# Edits to an antibody Fv against a HicB-like antitoxin

The target was the HicB-like antitoxin of toxin-antitoxin system domain-containing protein from Caulobacter.

Target sequence: MRYFAIVESHDGEYGVSFPDLPGCVAMGATPEAALSNAVLALRDWSATYLRQEPLMPTPSSEQAVRQAYEGDIAPGAALALVALERPCLRVGC

Starting Fv, numbered sequentially along each chain: VH: QVQLVESGGGVVQPGRSLRLSCAASGFTLSRSDMHWVRQTPDRGLEWVAIITAHGNNKFYADSVKGRFTISRDNYKNTLYLQMNSLRAEDTAVYFCARDDAGLRFGSAMDYWGQGTLVTVSS VL: DIQMTQSPSTLSASVGDRVTITCRASQSVYFGLAWYQQKPGKAPKLLIYKISTLQTGVPSRFSGSGSGTEFTLTISGLQPDDFVTYYCLQTYLTYTFGQGTKVEIK

Co-folded model of the target and the binder:
Amino acid sequence: MRYFAIVESHDGEYGVSFPDLPGCVAMGATPEAALSNAVLALRDWSATYLRQEPLMPTPSSEQAVRQAYEGDIAPGAALALVALERPCLRVGC
Amino acid sequence: QVQLVESGGGVVQPGRSLRLSCAASGFTLSRSDMHWVRQTPDRGLEWVAIITAHGNNKFYADSVKGRFTISRDNYKNTLYLQMNSLRAEDTAVYFCARDDAGLRFGSAMDYWGQGTLVTVSS
Amino acid sequence: DIQMTQSPSTLSASVGDRVTITCRASQSVYFGLAWYQQKPGKAPKLLIYKISTLQTGVPSRFSGSGSGTEFTLTISGLQPDDFVTYYCLQTYLTYTFGQGTKVEIK
């Protein structure tokens, strides 16, 4: 399952937010570090959410995300696709 | 200038329904995440619900899940809270709030309305 | 739900004092931590979001710090208007306010 994320610069750092998942955010000194931290934040967000809810929120399409944030995406911001990591289900993990 | 004005509060009996409205001006409501938050003197602030930009996702506090529905009308630039099966513990001042969460990460509710009082009593 | 424990519940201080209010989360909330001020009869006012970022128009005597599960609001040089109630808010998953801290004049 994959969610679109917005990567933007802020005060010499980079932030990542998920339009479909309010409050799921990460930061890093580079876009790559911020996205790596966003993978971990998404995993932890989803684990906590699923303790109380049966299903993750449905991911929006790229078109829906771009239409929702048209004109609000800052210059130099980028749209990324972030996969929700699956837990290891094999014996001996 | 951003402005939020709540209305629709009043006195109702337990088990009844009430719909709150929040009229927004100075920004496009559908491009922000919008919240309802309630407050009592003894319990303080309690988050109630969020609707994400363009109304695709809705999230609720456990205390209201299944009874309250957040929605909006983009044409009227108005946020709603439908409150069904009201209980005495739902008595509170209800605020609507804007979360400028478009491209901001780690954002929080930056603009709030004045609040509207809901009293649930027999 | 993520629980937020705010302390102290009440704090007595004098104009010019430095005070510290603490919030503890039941799990990591990453950068999803904000601080609000509320005057009687008014809506809450955002002071700090993203742990340490001052909202526009908020005086620099307010500062936020912390990480993970422990967060602090510091007010350096209390002013007469600062003797009001303060709330933390986690914004990481759903939304949970702390119980509030009333700052009273000694």

All structures and binding outcomes described here were predicted by computation, and none came from an assay.

## Heavy R31N + light Y92A

Heavy Arg31 hydrogen-bonded to the backbone of target Ala68. Light Tyr92, in CDR-L3, lay against target Cys24 and Trp45 and hydrogen-bonded to the backbone of Ala41 and Trp45.

The variant scored below its parent, the starting design, and was dropped. Heavy Asn31 only grazed the target, and light Ala92 kept just a main-chain hydrogen bond to target Trp45. Losing the ring probably left a hydrophobic surface uncovered, although the two edits were not separated.

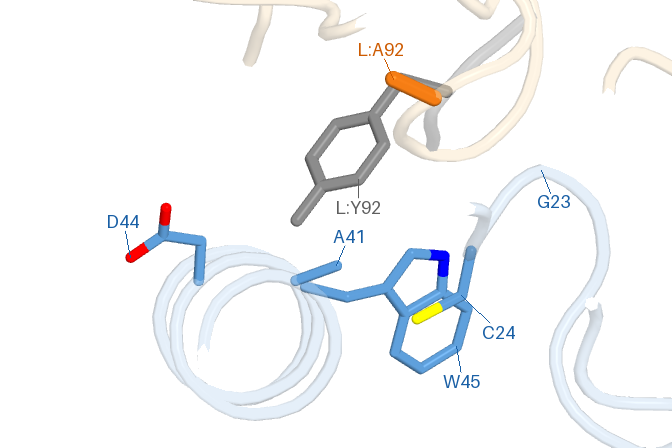
Light Y92A near target Cys24, Ala41 and Trp45, with the old side chain gray, the new one orange and the target's residues blue. These views use one predicted model apiece and draw its polar contacts as dashes; the description keeps to bonds found in a majority of the models.

## Heavy I50T + N57F

In CDR-H2, heavy Ile50 rested on target Pro22, and heavy Asn57 hydrogen-bonded to the backbone of target Asp20.

The calculation disfavored this pair, and the parent stood. Heavy Thr50 made no lasting contact, while heavy Phe57 lay against target Asp20, Pro57 and Thr58 without the hydrogen bond. Either uncovering the proline or setting a nonpolar ring beside an aspartate could have been the cost.

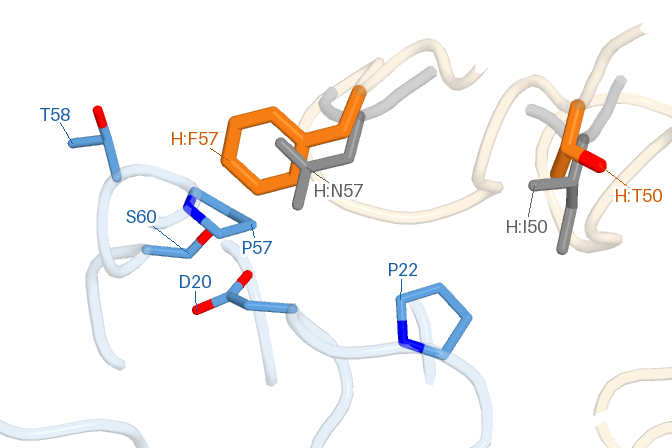
Heavy I50T + N57F near target Asp20, Pro22, Pro57 and Thr58.

## Heavy A53V

Heavy Ala53, also in CDR-H2, touched target Tyr69. With valine there, the variant scored level with the parent and was not kept. The branched side chain met target Ala68 instead, apparently trading one small nonpolar contact for another.

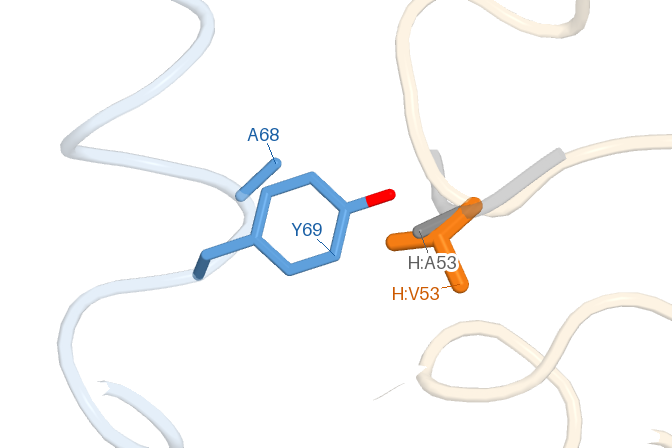
Heavy A53V beside target Ala68 and Tyr69.

## Heavy F105Y

Heavy Phe105, in CDR-H3, covered target Glu8, His10, Gly15, Val25 and Met27, all in strands. The calculation had no clear preference for tyrosine, so phenylalanine stayed. The new ring kept these contacts except Glu8, and its hydroxyl found no steady partner, suggesting that the ring was the useful part.

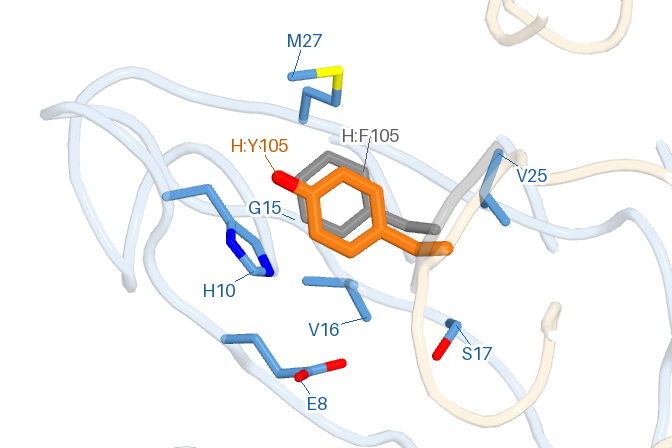
Heavy F105Y among target Glu8, His10, Gly15, Val25 and Met27.

## Heavy G102S

Heavy Gly102, in CDR-H3, merely brushed target Ser17. The serine variant scored about the same as the parent and was set aside. Serine made no steady contact, and heavy Phe105 lost its packing on target Val25 and Met27. The contacts did not explain why that loss carried no evident cost.

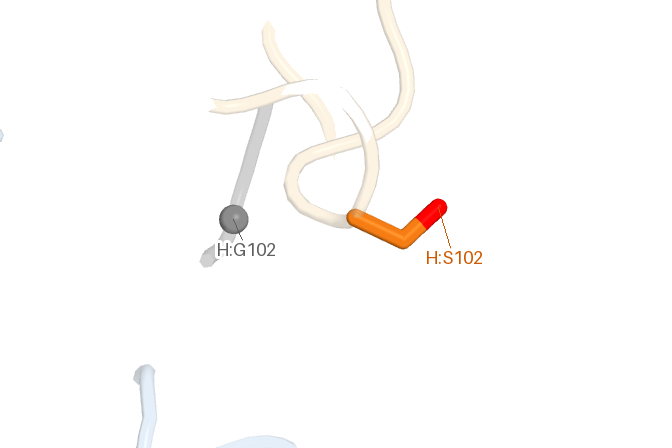
Heavy G102S, with the old binder laid onto the new pose and no target residue close enough to be drawn.

## Heavy N56S

Heavy Asn56, in CDR-H2, had no consistent contact with the target. Serine was neither favored nor disfavored, and the parent remained. It only skimmed target Ser60, so both small polar side chains probably contributed little here.

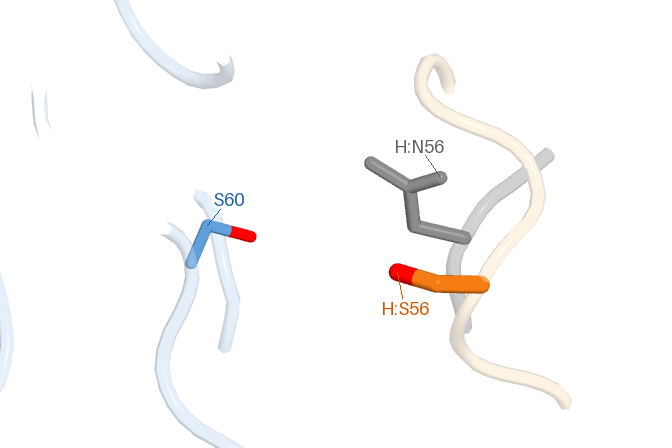
Heavy N56S near target Ser60.

## Heavy A101T + light F31Y

Heavy Ala101, in CDR-H3, stood clear of the target, while light Phe31, in CDR-L1, leaned on target Met27.

This variant tied with the parent and was not adopted. Heavy Thr101 hardly reached target Tyr69, and light Tyr31 stayed on the methionine. Sulfur packs well against either aromatic ring, which may explain the indifference.

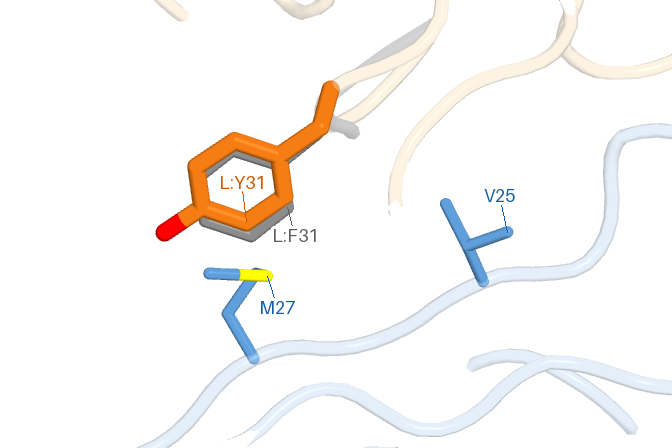
Light F31Y beside target Val25 and Met27.

## Heavy T52S

Heavy Thr52, in CDR-H2, shared target Pro22 with heavy Ile50. Removing its methyl group gave a variant that scored below the parent and was discarded.

Serine no longer held the proline, and the hydrogen bond from heavy Asn57 to the backbone of target Asp20 also disappeared. Because this edit came alone, it suggested that even a methyl group's worth of packing mattered at this target loop.

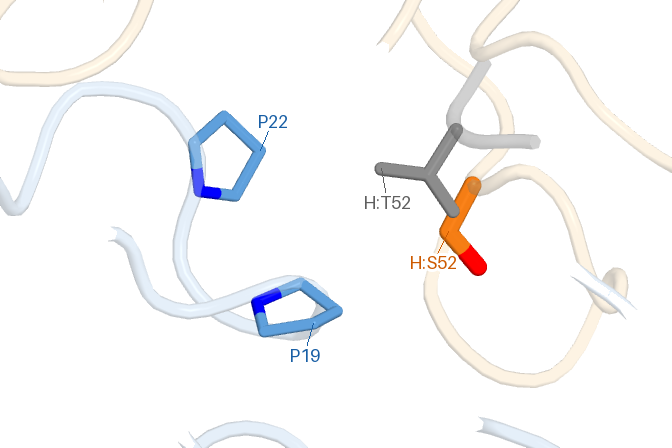
Heavy T52S near target Pro19 and Pro22.

## Light L93F

Light Leu93, in CDR-L3, sat against Trp45, Thr48 and Tyr49 on a target helix. Phenylalanine scored on a par with it, and leucine was retained. The ring met the same residues, so its added bulk apparently reached no useful new surface.

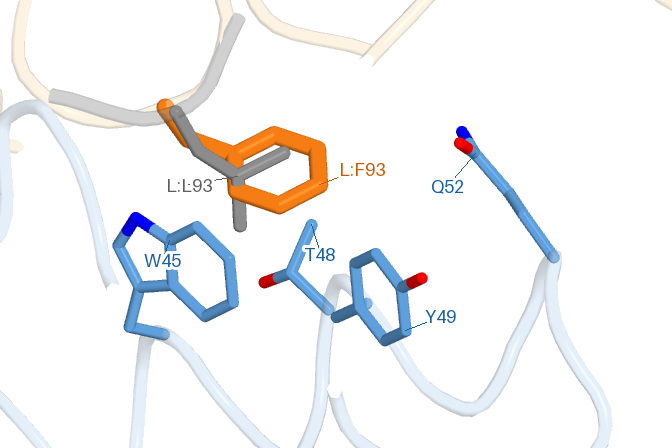
Light L93F against target Trp45, Thr48 and Tyr49.

## Light Y92F

Light Tyr92 still packed against target Cys24 and Trp45, with hydrogen bonds to the backbone of Ala41 and Trp45. The calculation favored removing its hydroxyl, and this variant became the parent.

Light Phe92 kept the packing and its main-chain bond to target Trp45, and added contact with target Asp44, while the other hydrogen bonds vanished. Nearby, light Tyr95 gained a bond to the backbone of target Pro22. A buried hydroxyl must repay the cost of leaving water, and this one may not have done so. Together with the earlier alanine variant, the result pointed to a site suited to a nonpolar ring.

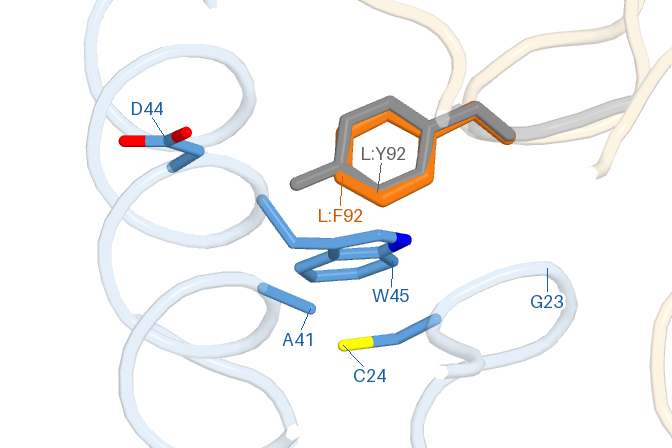
Light Y92F among target Cys24, Ala41, Asp44 and Trp45.

## Heavy G55L + G106L

Heavy Gly55, in CDR-H2, made no steady contact, and heavy Gly106, in CDR-H3, just grazed target Val25. The double leucine variant scored above the parent and replaced it.

Heavy Leu55 settled against target Pro19, Ala68 and Tyr69, and neighboring heavy His54 gained packing and a hydrogen bond with target Asp72. Heavy Leu106 only brushed target Met27. Filling vacant hydrophobic space from heavy position 55 was the likelier explanation, but neither edit was tested alone.

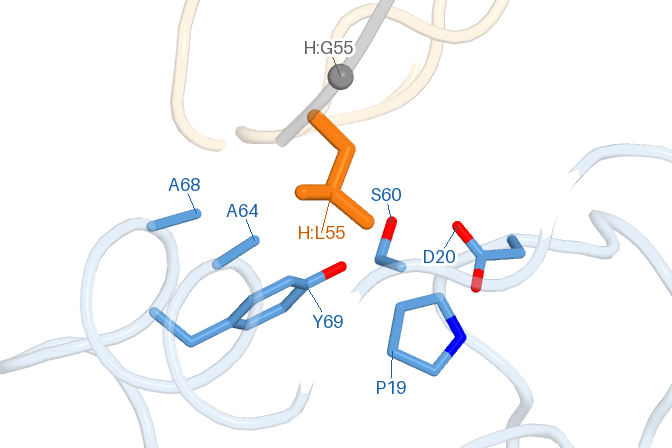
Heavy G55L near target Pro19, Ala68 and Tyr69.

## Heavy N57K + light L93H

In this parent, heavy Asn57 hydrogen-bonded to target Asp20, and light Leu93 lay on target Trp45, Thr48 and Tyr49. The pair was favored by the calculation, and both edits were carried forward.

Heavy Lys57 packed against target Asp20, formed a salt bridge with it and hydrogen-bonded to the backbone of target Thr58. Light His93 kept the leucine's contacts. A long, positively charged hydrogen-bond donor plausibly suited this acidic spot better than asparagine or the earlier phenylalanine, though the lysine's share was not isolated.

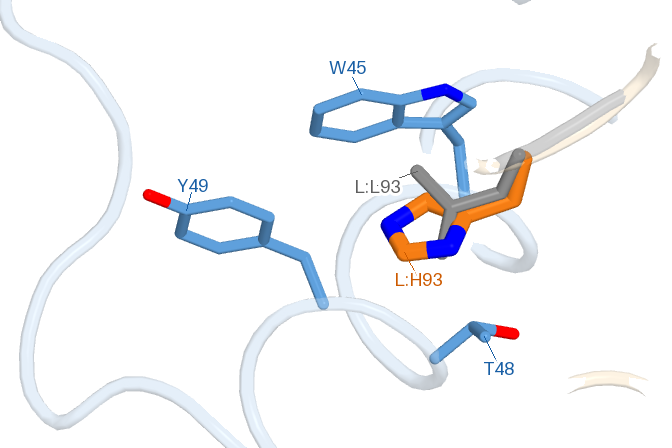
Light L93H against target Trp45, Thr48 and Tyr49.

## Heavy R31K + light Y95S

Heavy Arg31, in CDR-H1, now rested on target Asp72, and light Tyr95, in CDR-L3, only skirted target Pro22 and Gly23.

The variant scored much like the parent, which was kept. Heavy Lys31 scarcely touched the aspartate, and light Ser95 had no steady contact. Both original side chains were probably peripheral in this pose.

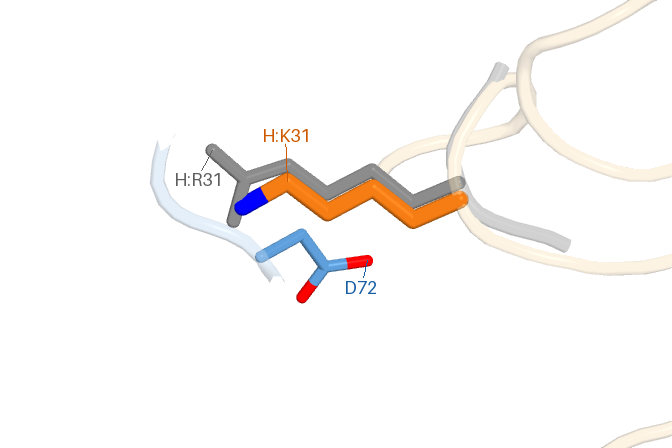
Heavy R31K near target Asp72.

## Heavy H54G + light T94L

Heavy His54 contacted target Ala68, Tyr69 and Asp72, hydrogen-bonding to Asp72 and the Ala68 backbone. Light Thr94, in CDR-L3, did not engage the target.

The calculation did not distinguish the variant from the parent, and neither edit was kept. Heavy Gly54 retained only a glancing contact with target Ala68, and light Leu94 made none. Meanwhile heavy Leu55 reached target Ala64, and light His93 bonded to the backbone of target Tyr49. These gains may have compensated, or the histidine's bonds may have been worth little.

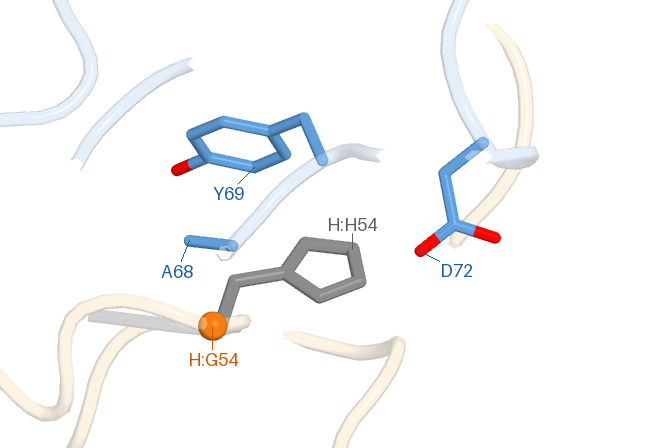
Heavy H54G beside target Ala68, Tyr69 and Asp72.

## Heavy F105Y + light F31W

Heavy Phe105 lay across target Glu8, Gly15, Val25 and Met27, and light Phe31 touched the same methionine.

Enlarging both rings produced no clear change in score, so the parent stayed. Light Trp31 spread onto target Ala26 and Asn37, but heavy Tyr105 lost target Val25, and heavy Arg104 lost its packing on target Ile6 and its salt bridge to Glu8. Gains and losses may have canceled.

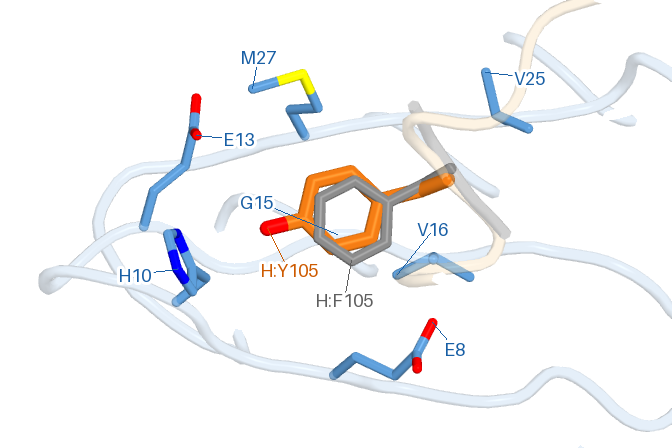
Heavy F105Y among target Glu8, Gly15, Val25 and Met27.

## Light Y30S + H93F

Light Tyr30, in CDR-L1, packed against target Ala41 and Asp44, hydrogen-bonding to Asp44 and the Leu40 backbone. Light His93 lay on target Trp45, Thr48 and Tyr49.

This variant scored about even with the parent and was not taken up. Light Phe93 preserved the histidine's contacts, whereas light Ser30 lost its hold on the target. Light Phe31 extended onto target Val25 and Ala26, perhaps offsetting the loss, but the contacts did not fully explain the tolerance.

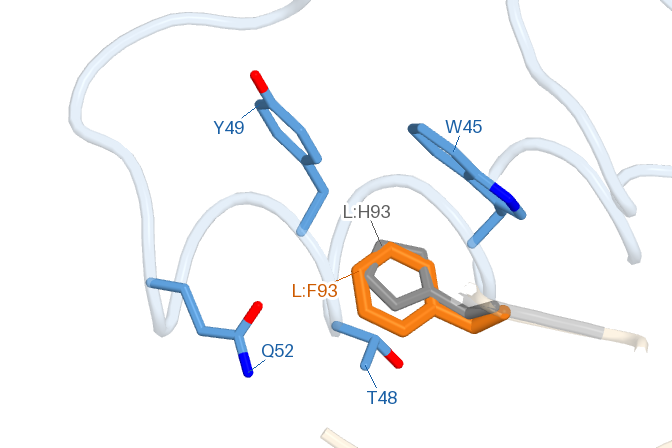
Light H93F against target Trp45, Thr48 and Tyr49.

## The final design

The best design carried heavy G55L + N57K + G106L and light Y92F + L93H. It scored far above the starting design, and its interface was predicted with confidence.

Final Fv: VH: QVQLVESGGGVVQPGRSLRLSCAASGFTLSRSDMHWVRQTPDRGLEWVAIITAHLNKKFYADSVKGRFTISRDNYKNTLYLQMNSLRAEDTAVYFCARDDAGLRFLSAMDYWGQGTLVTVSS VL: DIQMTQSPSTLSASVGDRVTITCRASQSVYFGLAWYQQKPGKAPKLLIYKISTLQTGVPSRFSGSGSGTEFTLTISGLQPDDFVTYYCLQTFHTYTFGQGTKVEIK

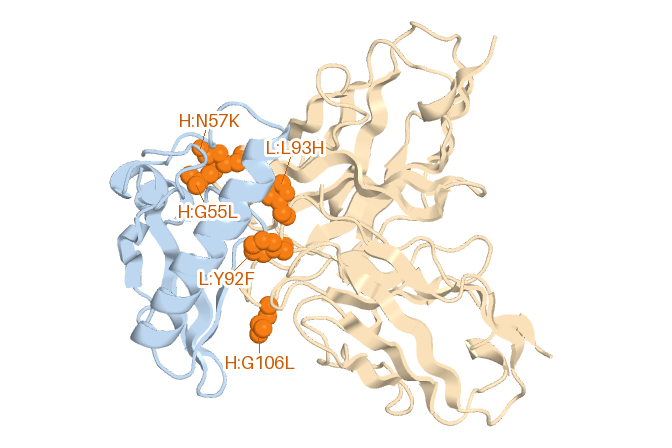
The whole final complex, with the target pale blue, the binder pale orange and the side chains that differ from the start as orange spheres.

## What the predictions favored at this target

On the target helix bearing Ala41, Asp44 and Trp45, the predictions favored a nonpolar aromatic ring at light position 92, the only gain traced to a single edit. Light position 93 accepted leucine, histidine or phenylalanine against target Trp45, Thr48 and Tyr49.

Around target Pro22, they favored keeping the branched side chains of heavy Ile50 and Thr52, with heavy Phe59 packed alongside, though never varied. Paired edits also supported a hydrophobic side chain at heavy position 55, against target Pro19, Ala68 and Tyr69, and lysine at heavy position 57, beside target Asp20. Heavy Leu106 came with a favored pair but had no clear interface role.

Over the target's strands and Met27, aromatic rings at heavy position 105 and light position 31 supplied the packing, and larger rings brought no predicted benefit. Hydrogen bonds alone were a poor guide, since variants lacking those of heavy His54 or light Tyr30 held level.

The predictions argued against trimming the side chains on target Pro22, most directly at heavy position 52. With less certainty, because each came in a pair, they also argued against removing the ring at light position 92 or placing phenylalanine at heavy position 57.